An alanine, flanked by a cysteine and an aspartate in a loop, offers its small nonpolar side chain to the binder at this site on the copper resistance protein NlpE. The binder is a 92-residue minibinder. All structures and effects described here come from a structural model and, however plausible, have not been checked by experiment.

Target sequence: MKKLFIFSALFSLLLSCNTKTTKENNTTNKETVTKTDNSFSKTTIYEGIIPCADCSGIQMTLKIYNDYSVSQNNKFELISVYQGKEPGNVFTQKGNFNTERGLDKDPDGTIYVLNWDQPEEKQLYYGYYSSNPEKIYLLDKDRKRIKSDLNYFLTLKK

Starting binder: QNVKTGKFEFPENGIVLNVLFDEDAELFVVKVQKKGDEDTSQQELLAKDDAPDKGMQIVGVDLDDPLYQEYMRFFRENKDEIRERLERLANQ

In silico complex, binder last:
């Protein structure tokens, strides 16, 4: 393995980090975060309550992190809070998403494919119509809505 | 709005189900748990009633745990019995 010989470079870096406790290192890290976050990223948040089998509802929060500077760095976070239960009934799922164009008869609709880079059984689908992008629907694996008097959609928070 | 709910224990399998059936959607909303671990990370799954539907979906759950795959198989294999039990409870 010819690439194992890079350890000599790491050795000097460790010594530098150990002896430098000054504020000189803070500047580099802050600059990197500031430049990328302000210009090339967007966070979209949806919230809603979906049916719960053993409680009054599941408060769902879907966060969509678009990274326009790196097209393959699109992330989601899905937070589930079971209502009417004791504190600690909070579950968080994180992963990558991709998009599909079209929803039902709307060719301009958008579908978020959560965990698009995972096996199909791990994927989740949320979609909205172009005529009403503030309401995003939980979809089955055939990209069909769940039609019911019960709520299976989230609403744009911002 | 027509829903049927029930909690079912399967002692031979050590499994507890909390089930809501959404009659309009013909959809099961199911929490599958191991007895004694009811506060674990298991999440709700959605499963269509129509056969041979394998349209089970997981809501808000990471499915890397092999026990979760076992729970989904258990629900799929027992769906008709669970529906019958729900119907009996609703008629009481």
């Amino acid at each position: 393995m010819k690439k194992l010989f890079i350890f000599s470079a790491l050795f000097s870096l460790l010594l530098s980090c150990n002896t430098k406790t000054t504020k000189e290192n803070n500047t580099t890290n802050k600059e990197t975060v500031t430049k990328t976050d302000n210009s090339f990223s967007k966070t979209t948040i949806y919230e809603g309550i979906i049916p719960c089998a053993d409680c009054s509802g599941i408060q769902m929060t879907l966060k969509i992190y678009n990274d326009y500077s790196v097209s393959q760095n699109n992330k989601f976070e899905l937070i589930s809070v079971y209502q009417g239960k004791e504190p600690g009934n909070v579950f968080t799922q994180k992963g990558n998403f991709n998009t599909e164009r079209g929803l039902d008869k709307d060719p301009d609709g958008t579908i978020y494919v959560l965990n698009w880079d995972q096996p199909e059984e791990k994927q989740l689908y949320y979609g909205y119509y172009s005529s009403n992008p503030e309401k995003i629907y939980l979809l089955d694996k055939d990209r069909k809505r769940i039609k019911s008097d019960l709520n299976y959609f989230l609403t744009l928070k911002k | 709005q027509n829903v049927k709910t029930g909690k079912f224990e399967f002692p031979e399998n050590g499994i507890v189900l909390n089930v809501l059936f959404d009659e309009d959607a013909e959809l099961f909303v199911v929490k599958v748990q191991k007895k004694g671990d009811e506060d674990t990370s298991q999440q709700e799954l959605l499963a269509k009633d129509d056969a041979p539907d394998k349209g089970m979906q997981i809501v808000g759950v990471d499915l890397d745990d092999p026990l979760y795959q076992e729970y989904m198989r258990f629900f799929r294999e027992n769906k008709d019995e669970i529906r019958e039990r729900l119907e009996r409870l609703a008629n009481q």

That alanine is the target's A53. Every substitution is in the binder, and each mutant is built on and compared with the reference, the best design up to that point.

With V61N, predicted affinity increases greatly. This loop position trades a backbone hydrogen bond to the target's Q93 for packing against its F91. The binder also gains a hydrogen bond from E44 to target Y82 and a salt bridge from K54 to target D142, so the benefit may come from a wider resettling of the interface. V61N enters the reference.

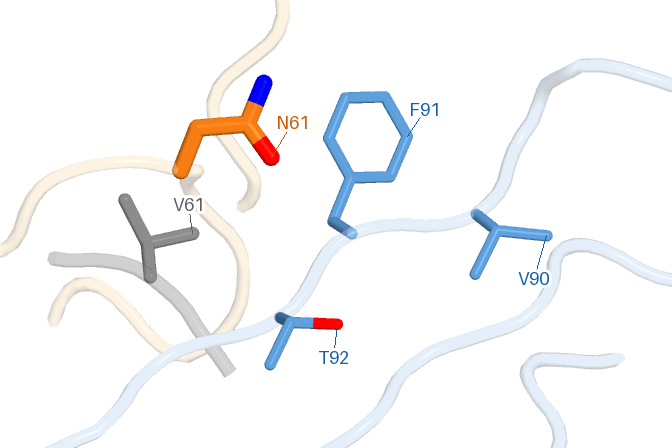
V61N near target F91, with the old binder laid onto the new pose, the old side chain gray, the new one orange and target residues blue. In every panel, a dashed line is a polar contact in that particular model; the text follows the consensus of the predictions, so the two can differ.

Combining L20Q, V59K and Q69R sharply reduces predicted binding, and no reliable complex emerges. In the reference, strand residue L20 rests on target A53, V59 sits among target I58, S80, Y82 and F91, and helix residue Q69 hydrogen-bonds to target E121. Two nonpolar contacts turn polar at once, and either could be costly.

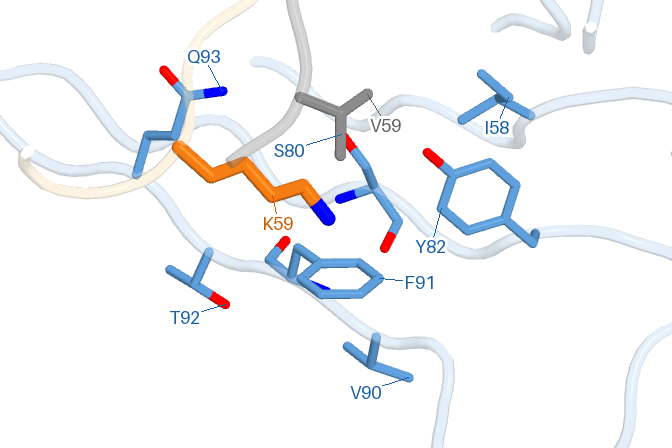
V59K overlaid on the earlier pose, among target I58, S80, Y82 and F91.

L20S alone causes a large drop in predicted affinity and leaves the binding mode uncertain. Serine is probably too short and polar to cover the methyl group of target A53 as leucine does.

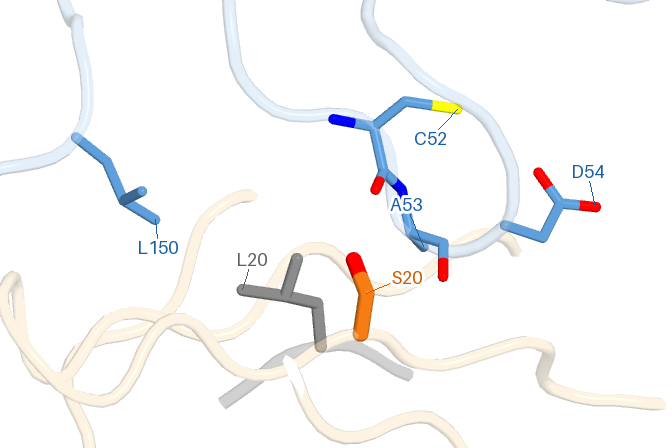
L20S overlaid on the earlier pose, beside target A53.

For V19A, E44D and I58V, predicted binding is strongly reduced, with no dependable pose. All three shorten strand side chains. V19 only grazes the target, but E44 hydrogen-bonds to target Y82 and the A53 backbone, and the binder's I58 lies against target M60. Lost reach is a plausible cause, though no single substitution can be blamed.

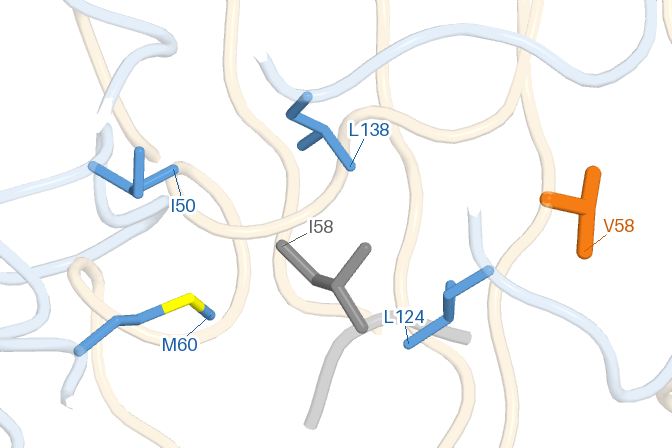
Binder I58V overlaid on the earlier pose, near target M60 and L138.

M56Q improves predicted binding. The methionine lies along target L124 and L139 to K141, whereas glutamine hydrogen-bonds to the backbone of L139 and K141 and still touches D140. An amide seems well suited to the exposed peptide groups of this loop. The binder's I58 also shifts its packing from target M60 to L138 and loses a backbone bond to Q93. M56Q is carried forward.

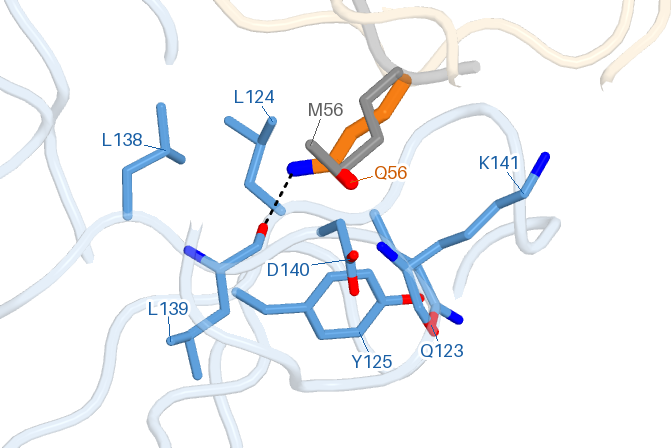
M56Q beside target L139, D140 and K141.

Predicted affinity falls steeply with D22Y, D24K and L63P, and the model cannot place the binder with confidence. Strand residue D22 normally hydrogen-bonds to target S148 and Y152, a fit that a bulky ring may spoil. D24K would remove a like-charge pairing with target D149, while proline constrains the loop that touches target K122. Their separate effects are unknown.

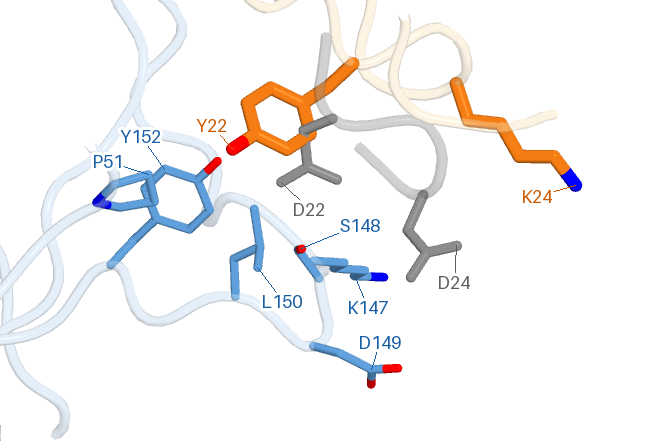
D22Y and D24K overlaid on the earlier pose, near target S148, D149 and Y152.

The mutant with V19L, D22K and G60S is predicted to bind far less well and has no trustworthy pose. Lysine cannot accept hydrogen bonds from the hydroxyls of target S148 and Y152. V19 and G60 make little contact, but enlarging them could disturb the binder's own structure.

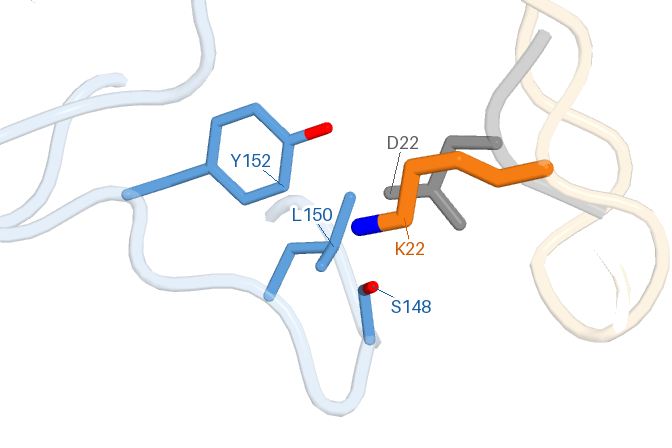
D22K overlaid on the earlier pose, facing target S148, L150 and Y152.

L27F, L45E and Q56E together bring a large decrease in predicted affinity, again without a settled complex. Strand residue L27 fits against target I146 and Y152, where a ring may be crowded. L45E puts charge next to target L138, and Q56E removes the amide hydrogen-bond donor while bringing an acid close to target D140. Any of these could contribute.

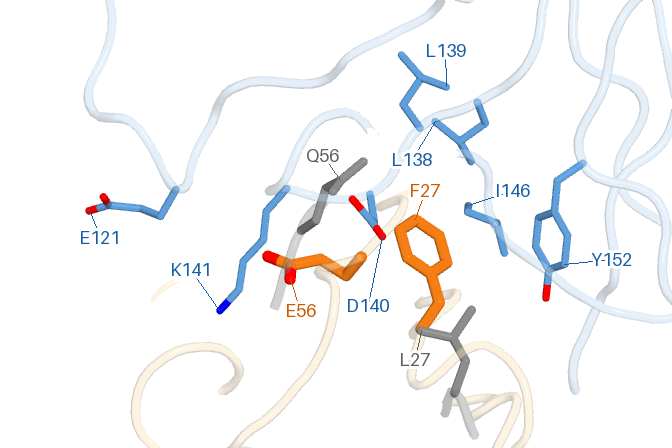
L27F and Q56E near target I146, Y152 and the L139 to K141 segment.

Y68F reduces predicted binding. This helix residue only brushes target E121 and K122, and just E121 once its hydroxyl is gone. Binder K54 loses a backbone bond to target K141, but the local contacts offer little explanation.

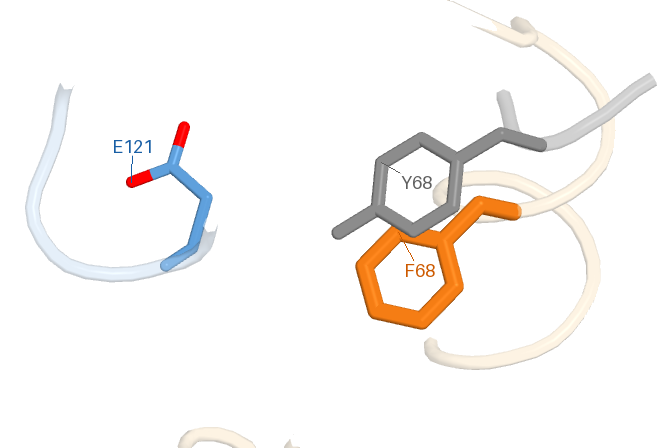
Y68F near target E121, with the old binder laid onto the new pose.

With L63F, predicted affinity decreases greatly. Both side chains lie against target K122, yet the binder loses contacts from K54 to target K141 and from V59 to target M60. The larger ring may displace its surroundings, although the size of the loss is not well explained.

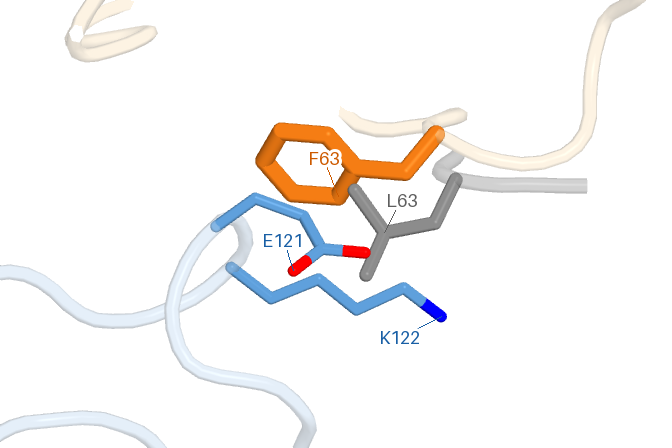
L63F near target E121 and K122, with the old binder laid onto the new pose.

D22E, V29K and Y68F leave predicted binding much reduced and the pose unresolved. D22E lengthens the acid that engages target S148 and Y152, and V29K puts a charge on a strand near target P51 and A53. Y68F is already unfavorable alone, and the share of the other two is unclear.

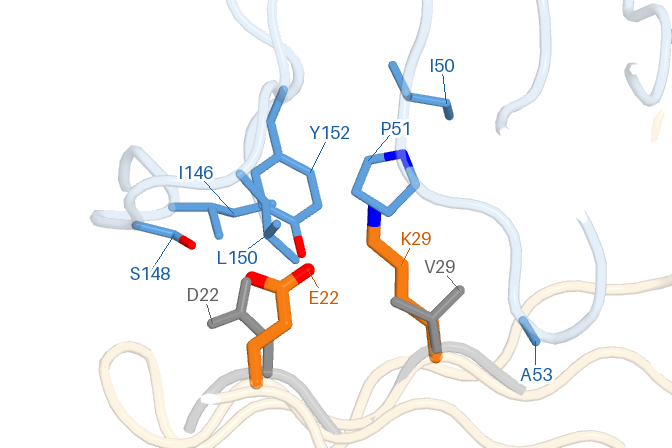
D22E and V29K overlaid on the earlier pose, near target P51, A53, S148 and Y152.

Under K31E, Q56K and V59W, predicted affinity drops sharply. Binder K31's salt bridge to target D54 becomes a like-charge pairing, despite a new bridge to target K85. K56 abandons the target's L139 and K141 backbone for that of E120 and Q123. W59 hydrogen-bonds to target Y82 but gives up M60 and F91. The new polar contacts apparently do not make up for these losses.

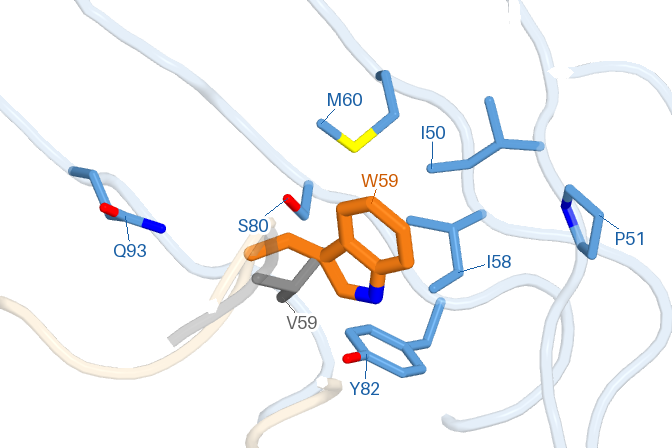
V59W among target I58, M60, S80 and Y82.

Predicted binding is reduced by D39S, Q56M and L63I. Methionine still touches target D140 and K141 but lacks glutamine's hydrogen bonds, consistent with the earlier gain from M56Q. S39 has little contact, and I63 stays against target K122, though either may add to the loss.

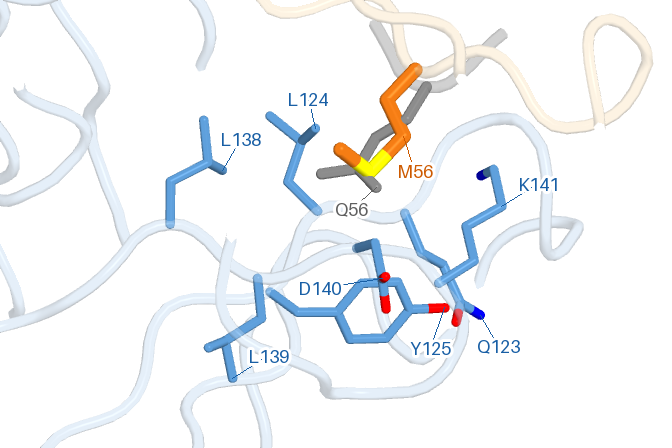
Q56M beside target L139, D140 and K141.

L20R lowers predicted affinity greatly, and no convincing complex forms. Arginine is long enough to reach target A53, so its failure alongside serine suggests that this position needs a nonpolar side chain.

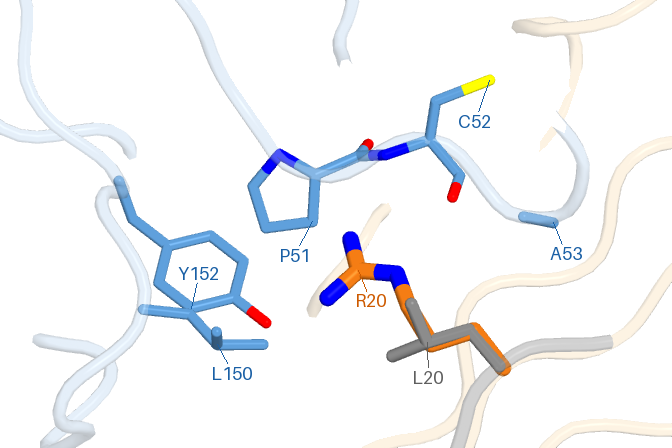
L20R overlaid on the earlier pose, near target P51, C52 and A53.

With S41A, Q43T and K54R, predicted affinity increases. Loop residue A41 now packs against target Y82. Strand residue T43 exchanges glutamine's bonds to the target's P51 and A53 backbone for a hydrogen bond to Y82 and contact with target I58. R54 lies against target K141 despite their like charges. Hydrogen bonds also form from binder N18, D39 and I58 to target D54, N89 and Q93, respectively. Credit cannot be divided, and all three substitutions join the reference.

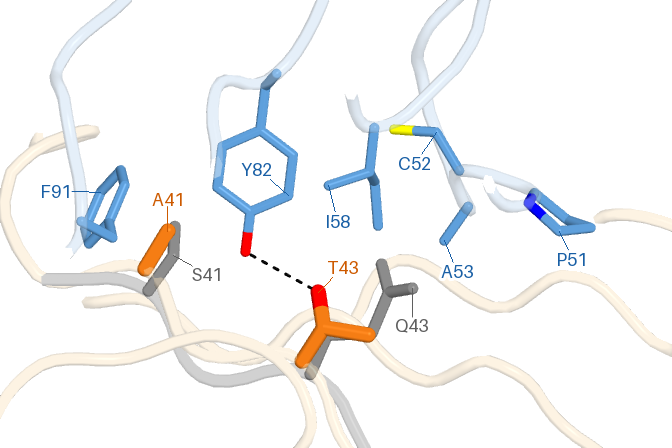
Q43T and S41A near target I58, Y82 and F91.

R54E reduces predicted binding. Although it removes the like-charge pairing with target K141, glutamate hardly reaches that lysine and forms no salt bridge. Binder D39 also loses its bond to target N89, while new contacts gather at target K122. Arginine's packing may matter more here than its charge.

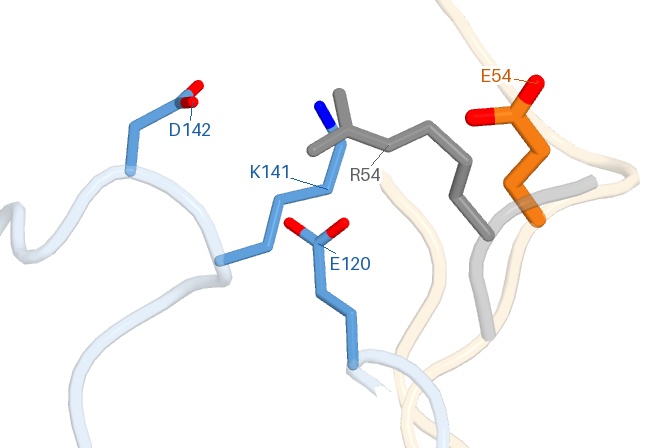
R54E near target E120, K141 and D142.

L20I, D22E and A47S decrease predicted affinity. I20 still covers target A53 and E22 keeps the bonds to target S148 and Y152, so both can preserve the local contacts. Strand residue S47 loses alanine's faint touch on target K141, and binder V3 and L27 slip off target L150 and Y152, respectively. A small shift in fit is possible, but its source is not isolated.

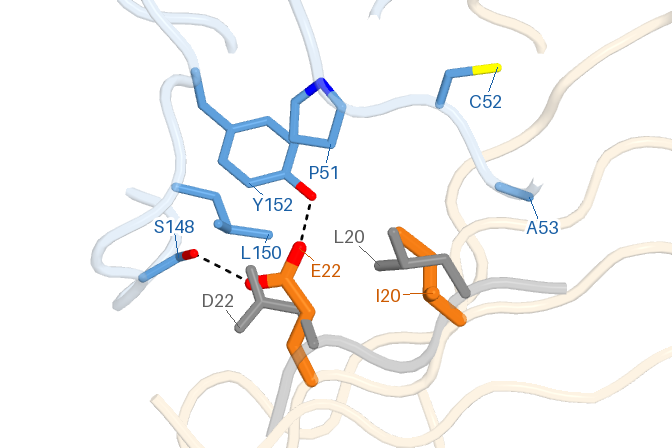
D22E and L20I near target A53, S148 and Y152.

The best design overall carries S41A, Q43T, K54R, M56Q and V61N. Its modelled interface is confident, and its predicted binding is greatly improved over the start.

Final binder: QNVKTGKFEFPENGIVLNVLFDEDAELFVVKVQKKGDEDTAQTELLAKDDAPDRGQQIVGNDLDDPLYQEYMRFFRENKDEIRERLERLANQ

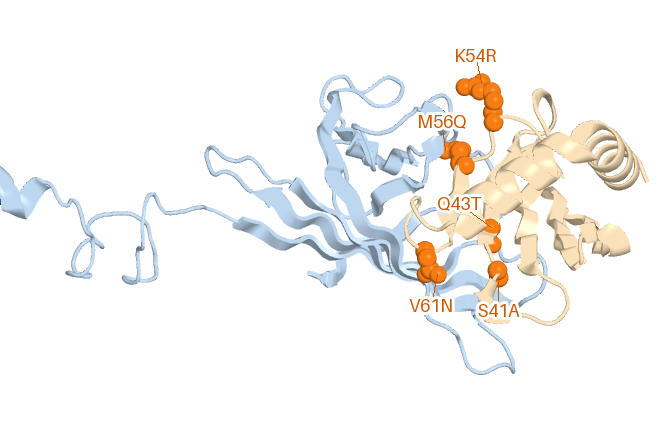
The final complex, with the target pale blue, the binder pale orange and side chains that differ from the start as orange spheres.

The predictions favor a binder that covers target A53 with leucine at position 20 and offers glutamine at 56 to the backbone of target L139 and K141. Around target Y82, the favored design uses compact side chains: A41, T43 and V59. It also keeps D22 on target S148 and Y152, K31 paired with target D54, and aliphatic L27, L45 and I58 against target I146, L138 and M60, though these were only changed in combinations. Asparagine is preferred to valine at 61, even without a steady contact in the final complex. The clearest things to avoid are serine or arginine at 20, phenylalanine at 63 or 68, and glutamate at 54. Adding charge at the nonpolar positions 29, 45 and 59 also looks risky, on weaker evidence.